Scientist: The target is a YafQ family toxin from a type II toxin-antitoxin system of Gammaproteobacteria, and the binder is a nanobody, numbered sequentially along its chain.

Target sequence: MRRSCSRTSAYDVPAGRTHRFKKDVALARRRGKDLSKLRHILERLIAEEPLSDRHRDHPLIGDDVGRSECRVEPDWLLLYKLEGEDIIFERTGPHADLFR

Starting nanobody: QVQLQESGGGLVQPGGSLRLSCAASGSISDDDLVGWYRQAPGKQREPVAISISADITDYAEPVKGRFTISRDNAQNKVYLQMNSLKPEDTAVYYCWLWSASSGKVSWGQGTQVTVSS

Predicted complex (target, then binder):
């Protein structure tokens, strides 16, 4: 099978302002994930408090400019977007669920 | 932007119970996040409870099993039921709301809870 060449790192987020985050959290719970780890990150982001380096919080580039990614666990990500003073939680889950 | 006002604080003996209420000036959607923080004198504020939806809640370890967050979206209220209170629970309690539709965060003014004999 020929390998597809992609030049963008595009996460699977809905067009517009469609909210999928709540469904992603419900799925993480059904999969047995420790939601206290996600809670910790959400609370710090809402309170505008820094995340520790282990979460590797960083802005994205390319087609995902304006979004940020951090690690809840090594293969459990949170994607969010900052719009001025506002924060939009977009997706959470493993890489396999979040990439197109 | 939604404005929040807490009530229900007061003085209670160890082992007692209190129910905090947080009244929102606007609608609370099930997609919104709501929660409680607390701050004791001379300490950094710390998280207490979060409601991600009516069915998905979580708690800071010191309060698990004793505190329950709930919401009544029809009445635009958030609650914190606090049972088996300890002196260590003495703090100002703040509710907060993150609006899914706007991305804005609102904080309440705080209500004092004092647990002392």
């Amino acid at each position: 099978m020929r390998r597809s060449c992609s030049r963008t790192s595009a996460y699977d987020v809905p067009a517009g302002r469609t909210h999928r985050f709540k469904k992603d959290v419900a799925l993480a719970r059904r999969r047995g994930k420790d939601l206290s780890k996600l809670r910790h990150i959400l609370e710090r982001l809402i309170a505008e408090e820094p995340l520790s380096d282990r979460h590797r919080d960083h802005p994205l580039i390319g087609d995902d400019v304006g979004r940020s990614e951090c690690r809840v666990e090594p293969d459990w990500l949170l994607l969010y977007k900052l719009e001025g003073e506002d924060i939009i939680f977009e997706r959470t889950g493993p890489h396999a669920d979040l990439f197109r | 932007q939604v404005q929040l006002q807490e009530s229900g604080g007061g003085l209670v003996q160890p082992g007692g119970s209190l129910r905090l209420s947080c009244a929102a000036s606007g609608s609370i959607s099930d997609d919104d996040l709501v929660g409680w923080y607390r701050q004791a004198p001379g300490k950094q504020r710390e998280p207490v409870a979060i409601s991600i939806s009516a069915d998905i809640t979580d708690y800071a370890e010191p309060v698990k099993g004793r505190f329950t967050i709930s919401r009544d979206n029809a009445q635009n209220k958030v609650y914190l039921q606090m049972n088996s209170l300890k002196p260590e629970d003495t703090a100002v309690y703040y509710c907060w709301l993150w609006s899914a539709s706007s991305g804005k965060v609102s904080w309440g003014q705080g209500t004092q809870v004092t647990v002392s004999s």

Where is the site?

Colleague: It spans target helices bearing Lys22, Arg29, Arg39, Leu42 and Ile46, and a strand including Asp86 to Phe89. All the structures and binding outcomes here come from computation, not measurement.

Scientist: What does D30R+D58T+A100P do?

Colleague: Predicted binding is greatly reduced, so the start remains the running best. Asp30 in CDR1 and Asp58 in CDR2 form salt bridges with the target's Lys22 and Arg39, while CDR3's Ala100 has no steady partner. Afterwards, no reliable complex emerges. Losing acids beside positive residues may hurt, but no change is isolated.

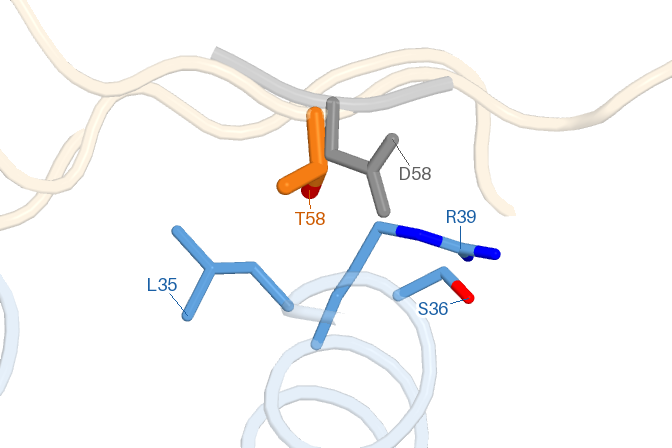
D58T is shown with target Leu35, Ser36 and Arg39, the old side chain gray, the new one orange and the target's residues blue. Throughout, dashed lines are the polar contacts of just the one model drawn; the text follows the consensus of the predictions, so the two can differ.

Scientist: And Y59N?

Colleague: It scores above the start and becomes the running best. Tyrosine and asparagine alike only graze the target's Arg39 from this CDR2 position. The binder's Ile50 gains contact with target Leu42, so the benefit may be indirect.

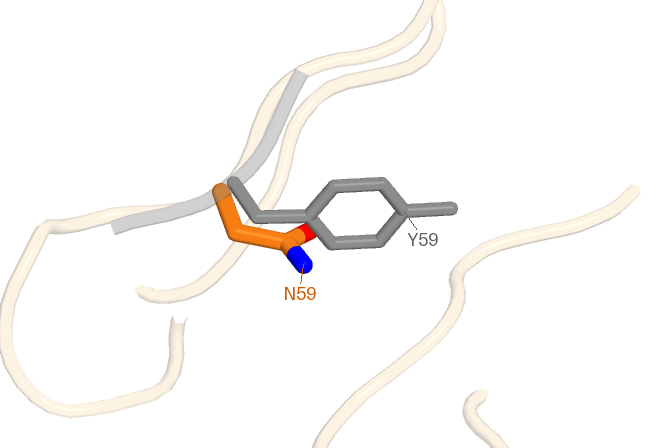
Y59N is shown, with no target residue close enough to draw.

Scientist: What about S102K, in CDR3?

Colleague: Predicted binding is essentially unchanged, and the change is not kept. Serine brushes the target's Arg17, Asp86 and Ile88; lysine brushes only the latter two, forming no salt bridge.

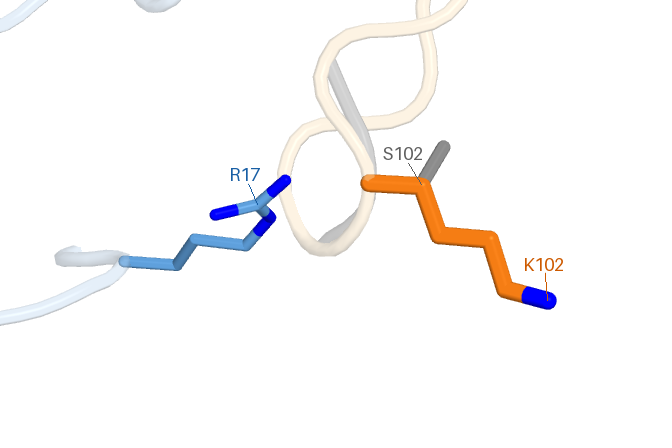
S102K is shown with target Arg17.

Scientist: How does D30I+D31V+D55V+V105I fare?

Colleague: It scores far below the running best and is dropped. The binder's Asp30 and Asp31 pair with target Lys22, Asp31 also hydrogen-bonds to His19, Asp55's backbone bonds to Arg29, and Val105 rests against Ile46. The new design has no dependable placement. Hydrophobic replacements cannot pair with lysine, though the other changes could also be responsible.

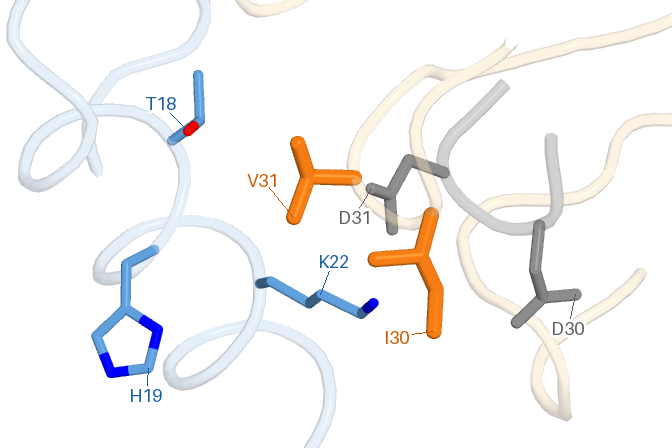
D31V and D30I are shown with target Thr18, His19 and Lys22.

Scientist: And D30W+G103W+V105F?

Colleague: Predicted binding is much weaker, so these are discarded. Large aromatics replace the binder's Asp30, which pairs with Lys22, and CDR3's Gly103 and Val105, which meet the target's Ile87 backbone and Ile46. Crowding is plausible, but the modelled complex is too uncertain to tell.

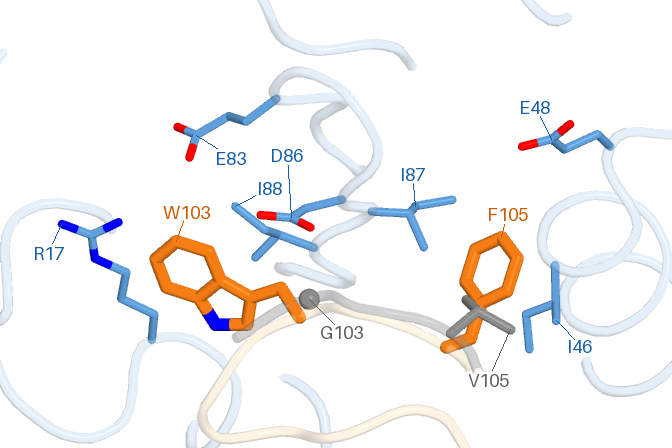
G103W and V105F are shown with target Arg17, Ile46, Glu48, Glu83, Asp86, Ile87 and Ile88.

Scientist: What happens with W96F?

Colleague: Predicted binding is sharply reduced, and Trp96 stays. Either ring at this CDR3 position touches the target's Ile46. However, the binder's Arg45 loses its salt bridge to Glu49, and its Ile50 and Ile52 lose hydrophobic contacts, although Ile56 gains one. The larger ring may support the surrounding interface.

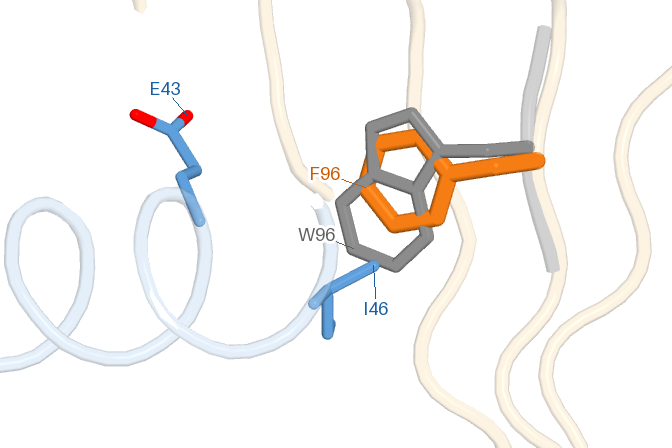
W96F is shown with target Glu43 and Ile46.

Scientist: And K104P, in CDR3?

Colleague: It scores far below the running best and is set aside. Lysine's salt bridge to target Asp86 gives way to a proline contact with Glu85. The binder also loses Gly103's backbone bond to Ile87, Trp98's contact with Ile46 and Arg45's bridge to Glu49. Proline's constrained backbone probably disturbs the pairing with the target strand.

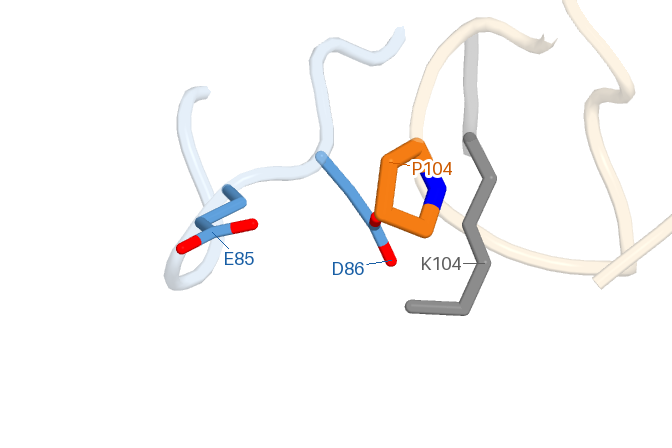
K104P is shown with target Glu85 and Asp86.

Scientist: What comes of L33M+A54E+I56Y?

Colleague: Predicted binding is improved, making this the running best. In CDR1, Met33 keeps leucine's contact with target Phe89 and adds Leu42. In CDR2, Tyr56 lies against Arg29 and Leu35, where isoleucine met Val25, Ala26 and Arg29. Position 54 has no steady partner either way. Better hydrophobic fit may outweigh the losses, which include binder Asp30's salt bridge, but no single change can take credit.

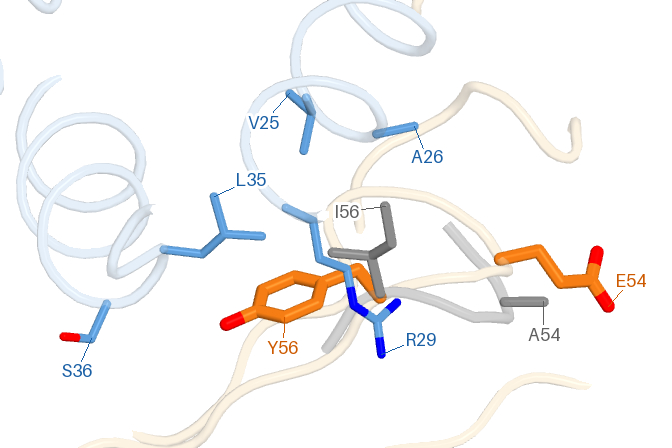
I56Y and A54E are shown with target Val25, Ala26, Arg29, Leu35 and Ser36.

Scientist: How about M33I+D58E+S101E+K104R?

Colleague: Predicted binding is much weaker, so none is kept. The binder's Glu58 and Arg104 preserve the salt bridges to Arg39 and Asp86, while Glu101 touches Arg17 without serine's backbone bond. Ile33 only skims target Phe21 and Leu42, where methionine lay against Leu42 and Phe89. Binder Ile52 and Trp98 also lose contacts, so looser packing is a possible cause.

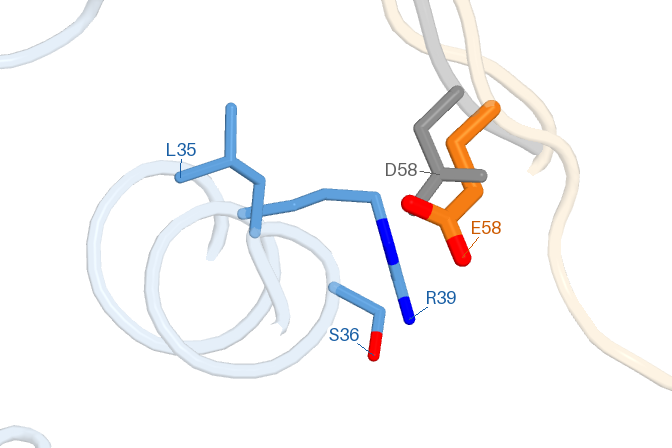
D58E is shown with target Leu35, Ser36 and Arg39.

Scientist: And I52S, in CDR2?

Colleague: That design scores far below the running best, and Ile52 stays. Isoleucine covers the target's Val25 and Leu42, whereas small, polar serine finds no lasting contact. The nanobody shifts, loosening contacts at its Pro47, Tyr56 and Trp107, which suggests a hydrophobic anchor has been removed.

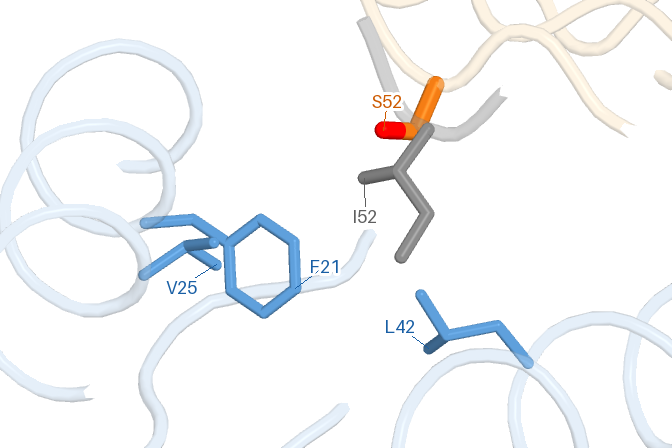
I52S is shown with target Phe21, Val25 and Leu42.

Scientist: What does I50L+S102L+V105G give?

Colleague: Greatly reduced predicted binding, so it is dropped. Beforehand, binder Ile50 touches Arg39 and Glu43, Ser102's backbone bonds to Arg17, and Val105 meets Ile46. Afterwards, no trustworthy arrangement is found. Glycine has no side chain to cover Ile46, but either leucine could contribute.

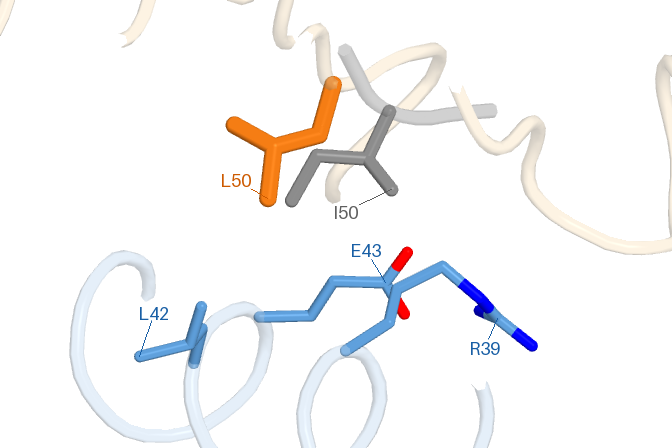
I50L is shown with target Arg39, Leu42 and Glu43.

Scientist: And S53Y+Y56W+G103F?

Colleague: Predicted binding is about the same, and the running best stands. The binder's Tyr53 and Trp56 each add target Val25 to their contacts. Phe103 keeps glycine's backbone bond to Ile87 and spreads over Pro14, Arg17, Thr18, Asp86 and Ile88. Binder Asp55 gains a salt bridge to Arg29, while Ile52 leaves Leu42. More contact brings no clear gain.

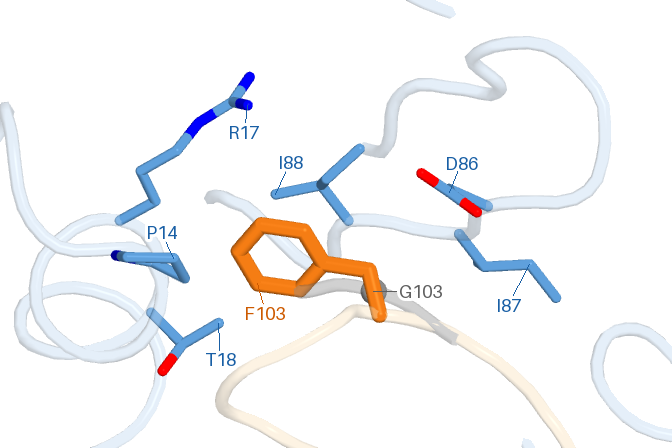
G103F is shown with target Pro14, Arg17, Thr18, Asp86, Ile87 and Ile88.

Scientist: What about V105L?

Colleague: Predicted binding is far weaker, so Val105 is retained. Leucine still meets the target's Ile46, but binder Trp107 loses Ala47 and Tyr56 loses Arg29. The longer side chain may nudge the nanobody out of place.

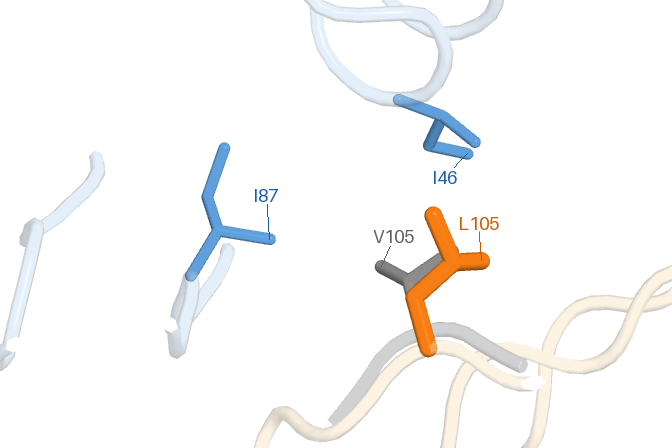
V105L is shown with target Ile46 and Ile87.

Scientist: And G103Q?

Colleague: It scores below the running best and is not adopted. Glutamine keeps the backbone bond to target Ile87 and adds contact with Asp86 and Ile88. That doesn't explain the drop, and size alone is doubtful, since the design containing Phe103 holds level.

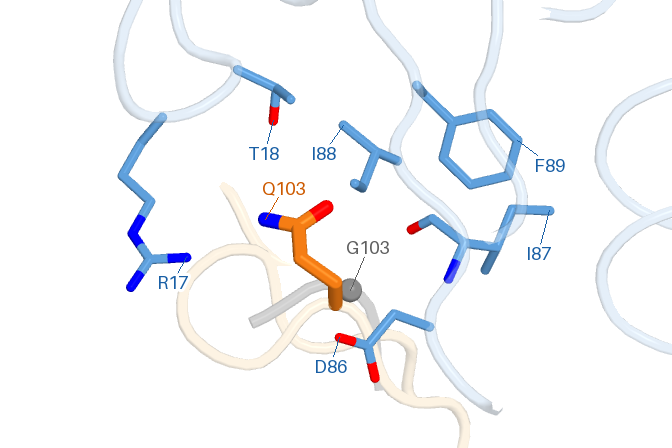
G103Q is shown with target Arg17, Thr18, Asp86, Ile87, Ile88 and Phe89.

Scientist: How does S102T do?

Colleague: Predicted binding is effectively unchanged, so the running best stays. Threonine gives up serine's backbone bond to target Arg17 and just brushes Asp86, suggesting that bond matters little.

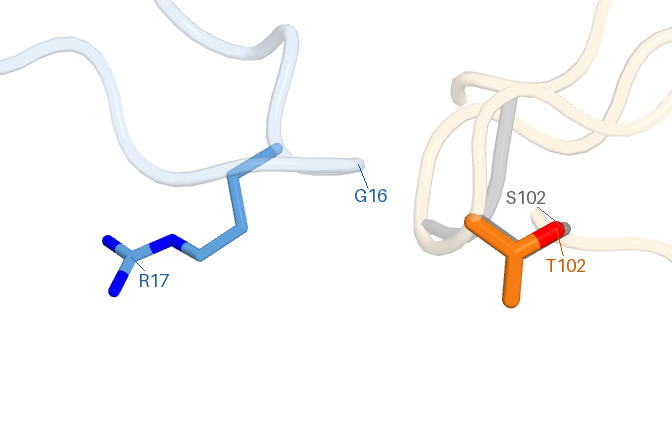
S102T is shown with target Gly16 and Arg17.

Scientist: And I50A+A100S+S102T+K104S?

Colleague: Predicted binding is stronger, and this becomes the running best. Binder Ala50 retains isoleucine's contacts with Arg39 and Glu43. Ser100 forms a backbone bond to target Thr18, where alanine only grazed Arg17. Thr102 loses the Arg17 bond, and Ser104 gives up the Asp86 salt bridge. Binder Asp31, Met33 and Ile52 gain contacts, while Tyr37, Tyr56 and Trp107 lose some. Smaller side chains may allow closer seating, though the credit cannot be divided.

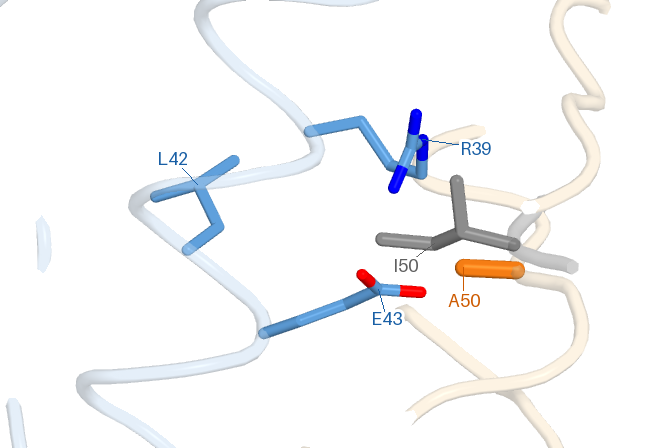
I50A is shown with target Arg39, Leu42 and Glu43.

Scientist: Which design is best overall?

Colleague: That one, carrying L33M+I50A+A54E+I56Y+Y59N+A100S+S102T+K104S. It scores far above the start, with a confidently modelled interface.

Final sequence: QVQLQESGGGLVQPGGSLRLSCAASGSISDDDMVGWYRQAPGKQREPVAASISEDYTDNAEPVKGRFTISRDNAQNKVYLQMNSLKPEDTAVYYCWLWSSSTGSVSWGQGTQVTVSS

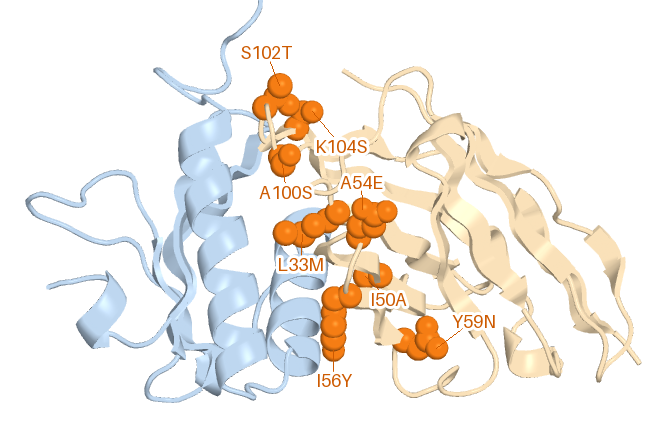
The final complex is shown with the target pale blue, the binder pale orange and side chains differing from the start as orange spheres.

Scientist: What does this target want from a binder?

Colleague: The predictions favor a closely fitted hydrophobic center. The clearest evidence is for binder Trp96 and Val105 against target Ile46, and Ile52 near Leu42. Met33 and Trp98 extend that center to Phe89, and Tyr56 covers Leu35, though their separate contributions are untested.

Around it, the best design keeps the binder's Asp31 and Asp58 opposite Lys22 and Arg39, its framework Arg45 opposite Glu49, and Gly103's backbone paired with Ile87. Position 102 tolerates several polar side chains, and the salt bridges from positions 30 and 104 appear dispensable.

The predictions disfavor phenylalanine at 96, leucine at 105, serine at 52, glutamine at 103 and proline at 104. Replacing several acids with non-acidic residues also looks risky, though it is only seen alongside other changes. Preserving the central fit seems to matter more than adding contacts.